# Side chains at the interface of a chorismate mutase minibinder

The binder covers a mostly helical surface of chorismate mutase, where nonpolar side chains lie among charged ones and a neighboring loop presents a histidine. It is an 88-residue minibinder that faces this surface with its second and third helices.

Target sequence: MTPAQAKADLKRIRKGIDGVDDGVVNLLGRRRALVLRLAKAKKVLKIPIHDRGRETLLVERVKRLGKAKRLNPEFVEVVFRLIVMNSKEVQYHEAQ

Starting binder: GAAEDAAALARIGESVEAVAGSGLSAAEKFSAGWRLIQQLLDVYDEIVAEREELIRRQGQPSPEEQAAIDRNIATIVRLIAEVIKLWQ

Computed backbone of the complex, before any changes:
């Protein structure tokens, strides 16, 4: 591989990563919209926002999926614990 | 309650500072920071459990209780950012 080829590859790969990052943000936006719809349903049904049992199952599931993608399961766990923390705060402040 | 949660966060904050000032390697700082983020998220879990209990007993936290909860969550977010700086 020449330096010119490496430079071209770098540009192409960075553009690819940018596209992936855009997709991640878009999926988080879609997830937020579903969370708000869920919070409205929970309010009508008088169900608490926090559900430790369901959250445990969620974390176990995403760690398993991450392992299948050769991701560190502890990394995947922290990422989703942060996503869930944000989702719960959105529900407490915007849907209640 | 909120005072106990604030004290737990202060102790974690001291641990973040200790790691930052240490002679630990980059790999060791990464491992320590990871553990600190898990501890911060464990405190968040306690805050949520306490908030849900307040909601169950009295419908909503009082304005003072909500402000204390919000301050503790802001501290968690700030300390997560401080931990991430350990990796830079």
């Amino acid at each position: 591989m020449t330096p010119a080829q490496a430079k071209a590859d770098l540009k192409r790969i960075r553009k690819g990563i940018d596209g992936v990052d855009d997709g991640v943000v878009n999926l988080l936006g879609r997830r937020r919209a579903l969370v708000l719809r869920l919070a409205k349903a929970k309010k009508v049904l008088k169900i608490p926002i926090h559900d430790r049992g369901r959250e445990t199952l969620l974390v176990e599931r995403v760690k398993r999926l991450g392992k299948a993608k050769r991701l560190n399961p502890e990394f995947v766990e922290v990422v989703f614990r942060l996503i869930v923390m944000n989702s719960k705060e959105v529900q407490y402040h915007e849907a209640q | 309650g909120a005072a106990e949660d604030a004290a737990a966060l202060a102790r974690i904050g001291e641990s973040v500072e200790a790691v930052a000032g240490s002679g630990l390697s980059a790999a060791e700082k990464f491992s320590a920071g990871w553990r600190l983020i898990q501890q911060l998220l464990d405190v968040y879990d306690e805050i949520v459990a306490e908030r849900e209990e307040l909601i169950r007993r009295q419908g909503q936290p009082s304005p003072e209780e909500q402000a204390a909860i919000d301050r503790n969550i802001a501290t968690i977010v700030r300390l997560i950012a401080e931990v991430i700086k350990l990796w830079q």

Every structure and every effect on binding described here comes from a computational prediction, and none is measured. Each round makes one or two swaps in the current lead, the best design so far, and compares the variant with it.

## The nonpolar patch and the center of the site

Problem: What happens when the starting binder takes W34M and Y44L, both in helix 2?

Solution: The modelled interaction gets weaker, and the starting design remains the current lead. Binder Trp34 rests against target Glu74, Phe75 and Val78, while binder Tyr44 lies along target Met85, Lys88 and Glu89, hydrogen bonding to Glu89 and the Met85 backbone. Both replacements are smaller, and leucine lacks the hydroxyl, but the variant cannot be placed reliably, so the cause is uncertain.

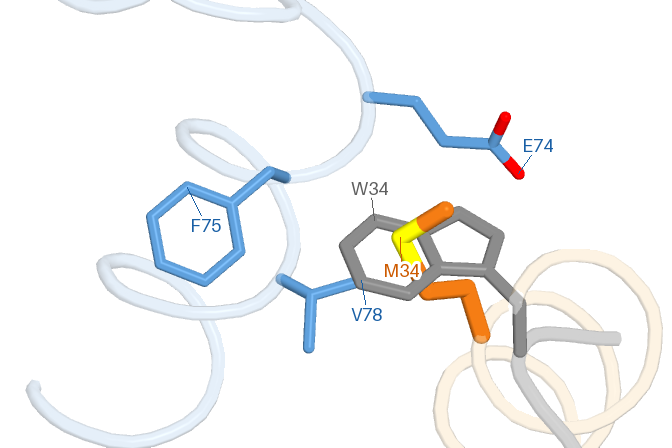
W34M beside target Glu74, Phe75 and Val78, with the old side chain in gray, the new one in orange and target residues in blue. The close-ups each come from a single predicted structure, whose polar contacts are dashed; some don't hold up in repeat predictions, and the text doesn't count them.

Problem: How does the middle of helix 2 respond to L41D with Y44N?

Solution: The predicted loss is large, and both swaps are dropped. Binder Leu41 leans on target Arg81 and also forms a backbone hydrogen bond with it. No dependable binding arrangement emerges for the variant, plausibly because short polar side chains cannot supply the surface that leucine and tyrosine offer.

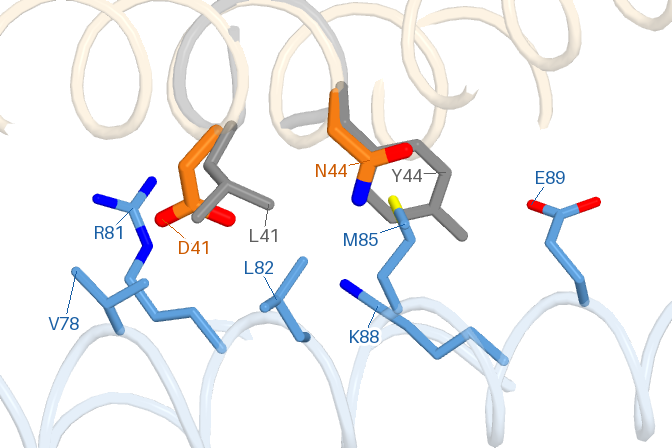
L41D and Y44N laid onto the earlier design's pose, near target Arg81, Met85, Lys88 and Glu89.

Problem: What follows from pairing W34N with A49D, farther along the same helix?

Solution: This variant comes out ahead in the prediction and becomes the current lead. Binder Asn34 only grazes the patch that tryptophan covers. However, where Ala49 hardly reaches target Arg52, Asp49 forms a salt bridge with it and a hydrogen bond to target His50. Binder Asp45 also gains a salt bridge to target Lys88. The new polar contacts may outweigh the lost packing, although neither swap is tested alone.

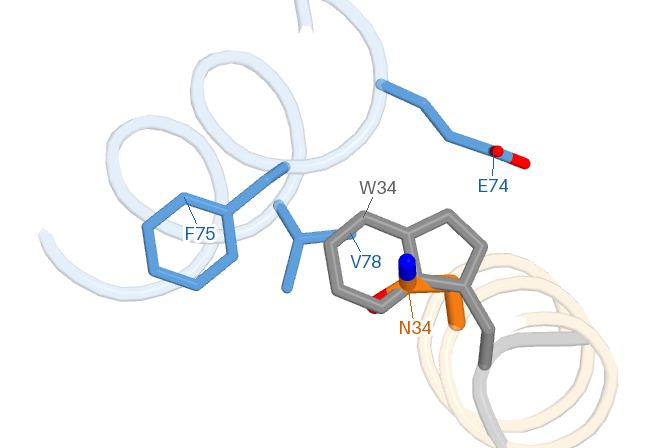
W34N with target Glu74, Phe75 and Val78.

Problem: What do two arginines in helix 3, Q66R and I76R, do to the design?

Solution: The modelled interface deteriorates sharply, so neither stays. In the current lead, Gln66 brushes target His93 and Ile76 brushes target Met85. The variant has no trustworthy placement, and such light contacts do not explain so large an effect.

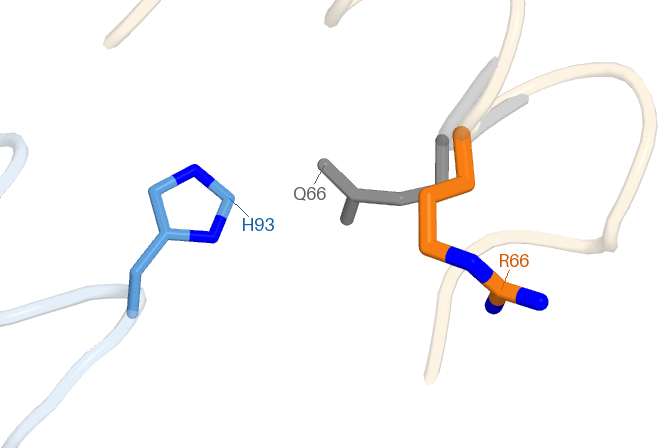
Q66R superimposed on the earlier design's pose, with target His93.

Problem: How does the binder fare with two central aspartates, L41D and Y44D?

Solution: It falls far behind in the prediction, and the current lead stands. Binder Leu41 now sits against target Arg81, Leu82 and Met85, and binder Tyr44 still hydrogen bonds to target Glu89. The variant's position is unresolved, but carboxylates would probably be costly to bury beside nonpolar side chains and a glutamate.

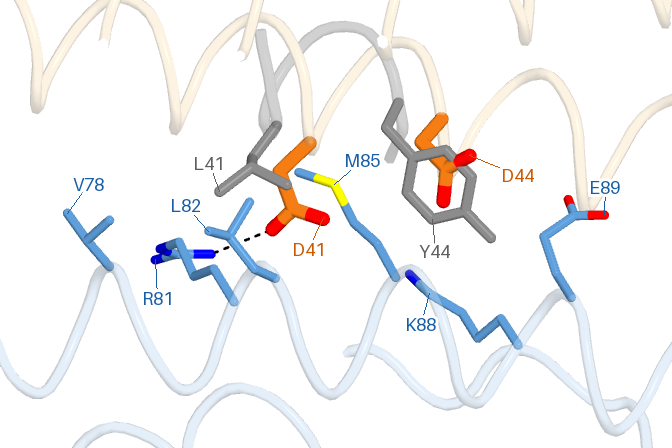
L41D and Y44D among target Arg81, Leu82, Met85 and Glu89.

Problem: What is the effect of Y44W together with D49L in helix 2?

Solution: The pair is computed to be highly unfavorable and is set aside. Leucine cannot reproduce the polar bonds from binder Asp49 to target His50 and Arg52. Tryptophan keeps binder position 44 aromatic, but is bulkier and has no hydroxyl for target Glu89. Either change could be responsible, and the complex is too uncertain to tell.

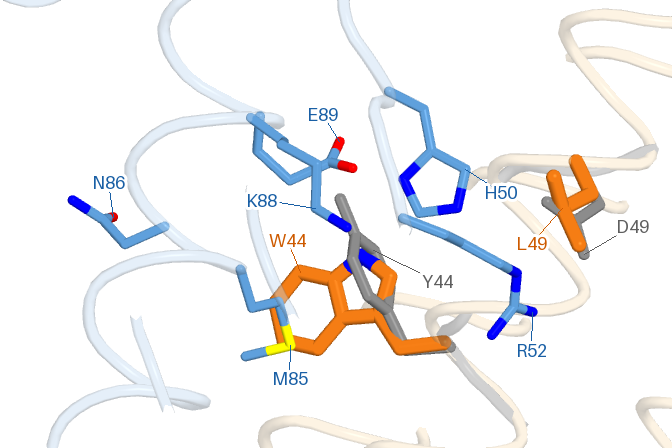
Y44W and D49L overlaid on the earlier design's pose, with target His50, Arg52, Met85 and Glu89.

Problem: What does L41Y do on its own?

Solution: It brings a predicted loss, so Leu41 stays. Binder Tyr41 keeps contact with target Arg81 and hydrogen bonds to the backbone of target Val78 and Leu82, but gives up leucine's packing against Leu82 and Met85. The salt bridge from binder Asp42 to target Arg81 also disappears. A compact nonpolar fit seems to be worth more here than added hydrogen bonds.

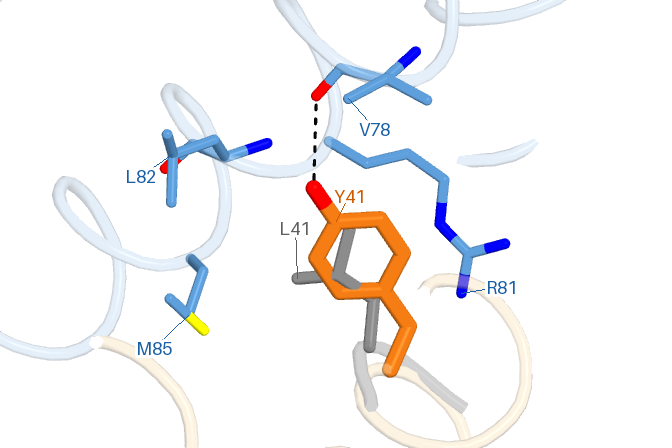
L41Y surrounded by target Val78, Arg81, Leu82 and Met85.

## The charged cluster and the flanks

Problem: Where do F30I and D45Y, both in helix 2, leave the design?

Solution: It comes out behind in the prediction, and neither swap is kept. Binder Phe30 lightly touches target Phe75, whereas Ile30 has no consistent partner. Binder Tyr45 replaces aspartate's like-charge approach to target Glu55 with a hydrogen bond and packing, but forfeits the salt bridges to target Arg81 and Lys88. Those bridges may matter more than the relief from repulsion.

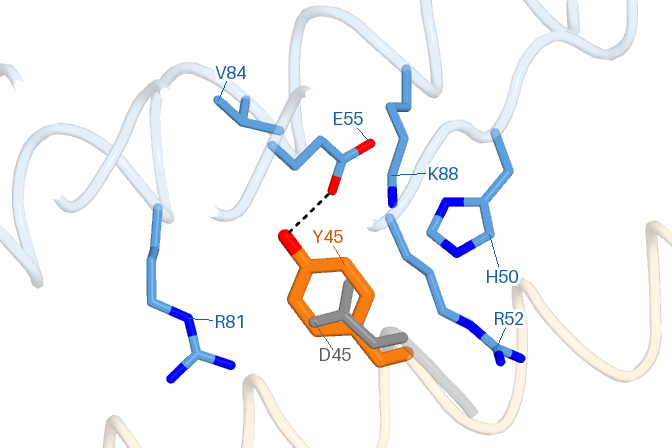
D45Y with nearby target residues, including Glu55, Arg81 and Lys88.

Problem: What if the same positions take F30D and D45T?

Solution: The modelled interaction weakens, leaving the current lead in place. The swaps put a charge where binder Phe30 skims target Phe75 and remove the one that pairs with target Arg81 and Lys88. Either might hurt, though the new contacts cannot be established with confidence.

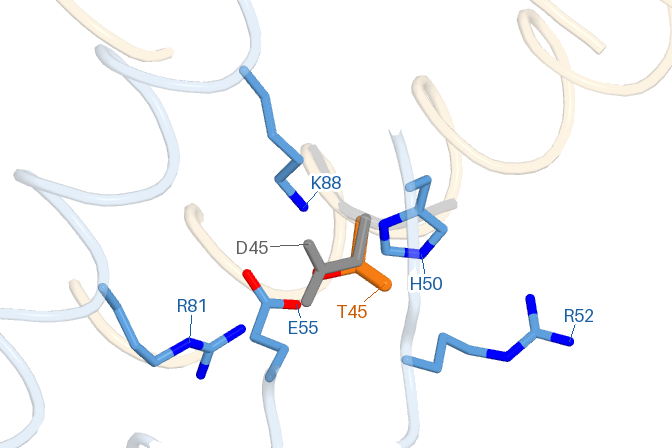
D45T near target His50, Arg52, Glu55, Arg81 and Lys88.

Problem: How does a larger side chain in helix 3, I80W, affect the interface?

Solution: The swap is computed to be unfavorable and is discarded. Binder Ile80 meets target Leu82, and tryptophan reaches target Val78 as well. Meanwhile, binder Gln38 loses its packing against target Glu77 and Val78, and binder Leu41 loses target Leu82. The large ring appears to gain its place at the expense of helix 2.

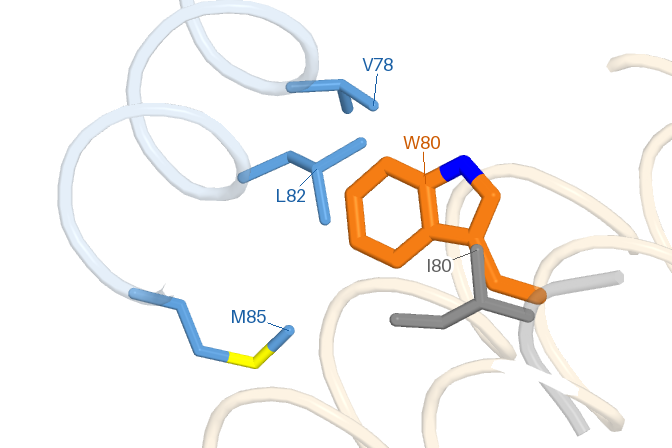
I80W facing target Val78, Leu82 and Met85.

Problem: What comes of E52I and I55L at the far end of helix 2?

Solution: The modelled interface deteriorates, and the pair is dropped. Binder Glu52 lies against target Pro48, His50 and Tyr92 and hydrogen bonds to the tyrosine; isoleucine retains only His50. Binder Leu55 also loses the faint contact that Ile55 has with target Tyr92. Glutamate's reach and polar tip probably help it span the target's loop and helix.

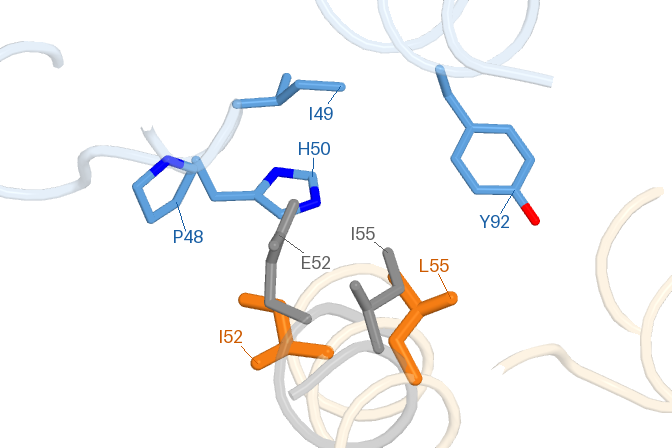
E52I and I55L beside target Pro48, Ile49, His50 and Tyr92.

Problem: How do R51M in helix 2 and V77L in helix 3 perform together?

Solution: The result is a predicted loss, so the current lead is unchanged. Binder Met51 preserves arginine's packing against target Tyr92 but cannot form its salt bridge to target Glu89. Binder position 77 scarcely meets target Met85 with either side chain, which makes the missing charge the likelier cause.

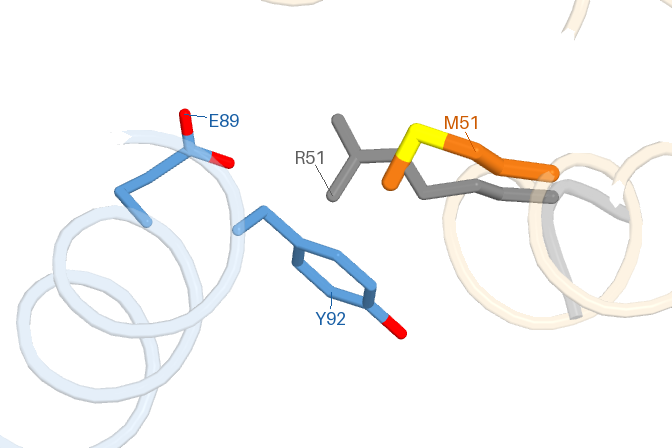
R51M with target Glu89 and Tyr92.

## Along helix 2, between the nonpolar patch and the target's loop

Problem: What changes when Q38L replaces an amide with a nonpolar side chain?

Solution: The prediction is essentially level, and Gln38 is retained. Both side chains rest on target Glu77 and Val78, and leucine exchanges the hydrogen bond to target Arg81 for packing. Elsewhere, target Tyr92 loses contact with binder Val48 and Glu52 but picks up binder Gln66, so gains and losses may cancel.

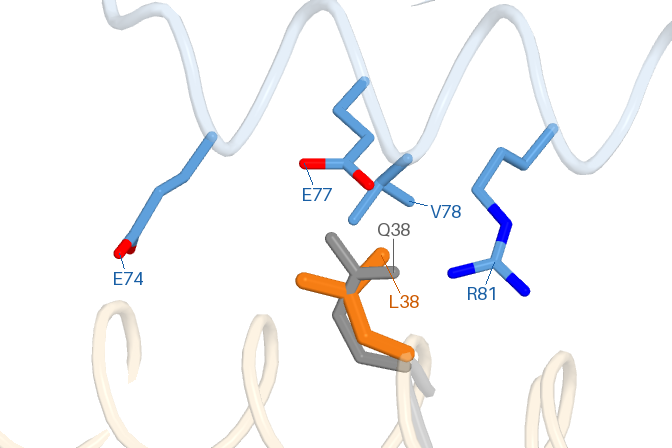
Q38L next to target Glu74, Glu77, Val78 and Arg81.

Problem: And what of the opposite kind of swap, V48N?

Solution: The modelled interaction gets much stronger, making this the current lead. Like valine, binder Asn48 sits against target His50 and Tyr92. The differences appear around it, as new hydrogen bonds involving backbone atoms link binder Tyr44 to target Met85, binder Asp45 to target His50, and binder Glu52 to target Ile49. Asparagine may let the helix settle more closely against the loop.

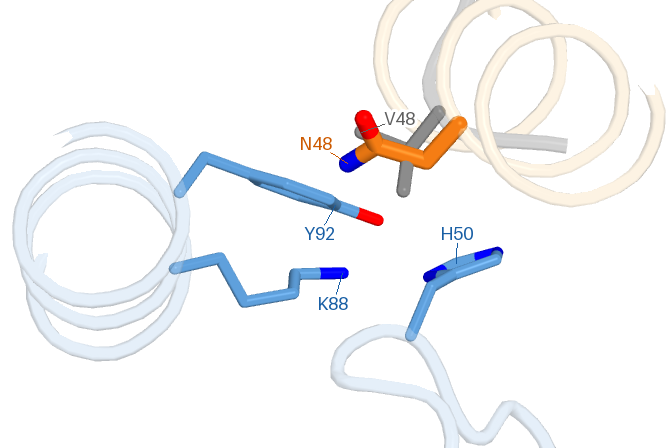
V48N among target His50, Lys88 and Tyr92.

Problem: How does this lead respond to Q38E with D49T?

Solution: A large predicted loss rules the pair out. Binder Gln38 touches target Val78 and hydrogen bonds to target Arg81, whereas Glu38 loses these contacts and brings a negative charge close to target Glu77. Binder Thr49 only skims target His50 and Arg52, without aspartate's hydrogen bond or salt bridge. Repulsion and lost attraction could both contribute.

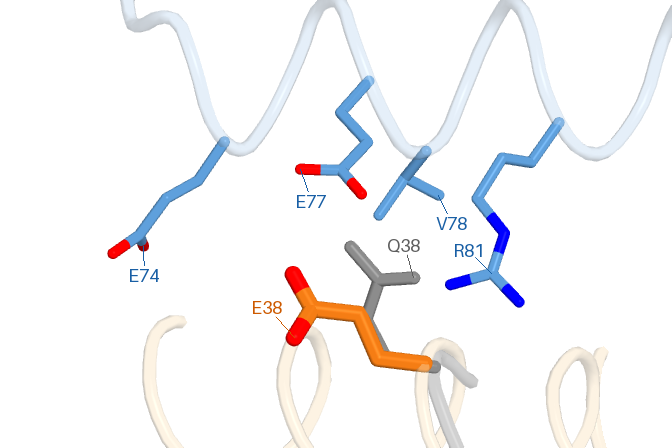
Q38E with target Glu74, Glu77, Val78 and Arg81.

Problem: What results from N34L in helix 2 combined with A74E in helix 3?

Solution: The modelled interface improves greatly, and both swaps pass into the current lead. Binder Leu34 nestles against target Glu74, Phe75 and Val78, a patch that asparagine hardly engages. The binder's own position 74 makes no lasting target contact as alanine or glutamate. Covering the patch is the more visible explanation, but an indirect contribution from A74E cannot be excluded.

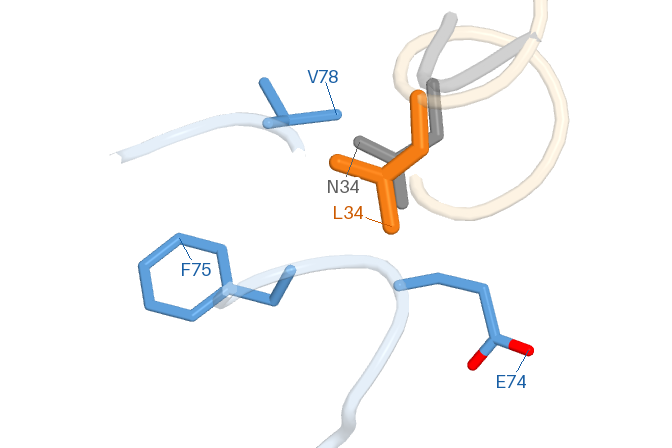
N34L alongside target Glu74, Phe75 and Val78.

Problem: What happens when D45L and E52R replace two of the binder's acidic residues?

Solution: The variant comes out far behind in the prediction and is not kept. Binder Leu45 touches target Arg52 but lacks aspartate's salt bridges to target Arg81 and Lys88 and its contacts with target His50. The binder's new Arg52 still meets target Pro48 and the His50 backbone, yet loses glutamate's bonds to target Ile49 and Tyr92. The loss probably reflects this thinning of the polar network.

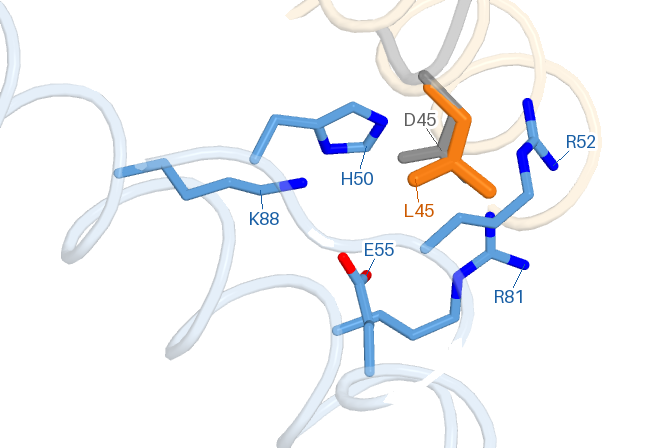
D45L amid target His50, Arg52, Glu55, Arg81 and Lys88.

Problem: How does R51V fare as a single swap?

Solution: The modelled interaction gets much weaker, so Arg51 stays. Valine still touches target Tyr92, but the salt bridge to target Glu89 is gone. Binder Asp45 also loses its backbone hydrogen bond with target His50, and binder Asn48 its packing against target Tyr92. As with methionine at this position, nonpolar contact alone seems a poor substitute for a long, positively charged side chain.

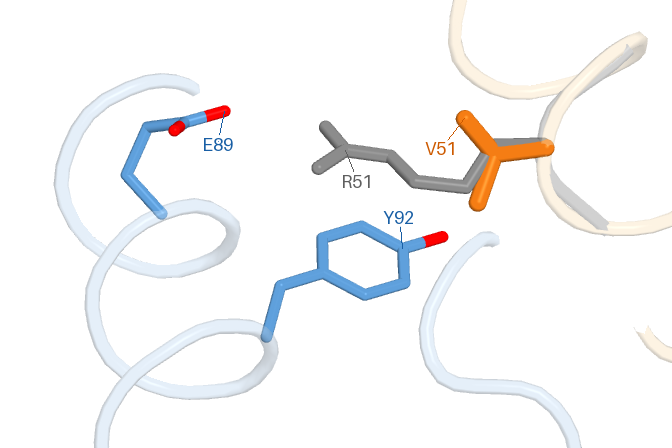
R51V beside target Glu89 and Tyr92.

## The interface as a whole

The best design is the one produced by the N34L and A74E round. It differs from the start by W34L, V48N, A49D and A74E, comes out far ahead of it in the prediction, and has a confidently modelled interface.

Best binder: GAAEDAAALARIGESVEAVAGSGLSAAEKFSAGLRLIQQLLDVYDEINDEREELIRRQGQPSPEEQAAIDRNIETIVRLIAEVIKLWQ

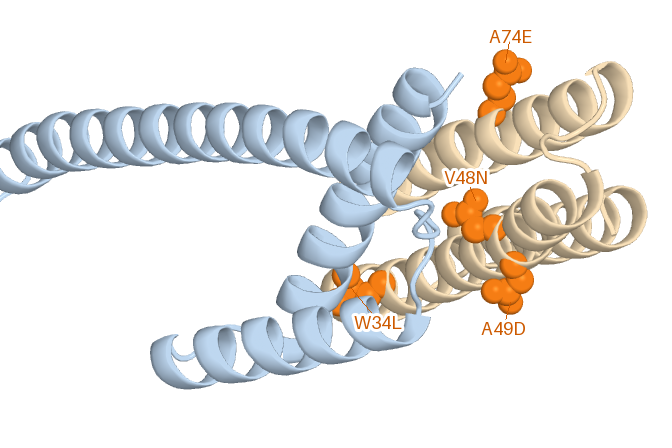
The whole final complex, with the target in pale blue, the binder in pale orange and the side chains that differ from the start as orange spheres.

The predictions favor a binder whose second helix carries most of the interface, with nonpolar side chains over the target's nonpolar ones. Binder Leu34 covers target Phe75 and Val78, and binder Leu41 fits against target Leu82 and Met85, supported by Ile76 and Ile80 from helix 3. Binder Tyr44 combines packing with a hydrogen bond to target Glu89. Every variant that replaces it falls behind, although each also carries a second swap.

Toward the target's loop, the predictions favor polar side chains and matched charges: binder Asp45 for target Arg81 and Lys88, binder Asp49 for target His50 and Arg52, and binder Arg51 for target Glu89. Binder Glu52 links the loop to target Tyr92, and asparagine at binder position 48 gives the only predicted gain traceable to a single swap. Binder position 38 accepts glutamine or leucine about equally.

The predictions disfavor tyrosine at binder position 41, tryptophan at 80 and a nonpolar residue at 51. On the less direct evidence of paired swaps, they also argue against aspartate at 41, short side chains at 44, a negative charge at 38, arginines at 66 and 76, and removal of the acidic side chains at 45, 49 and 52.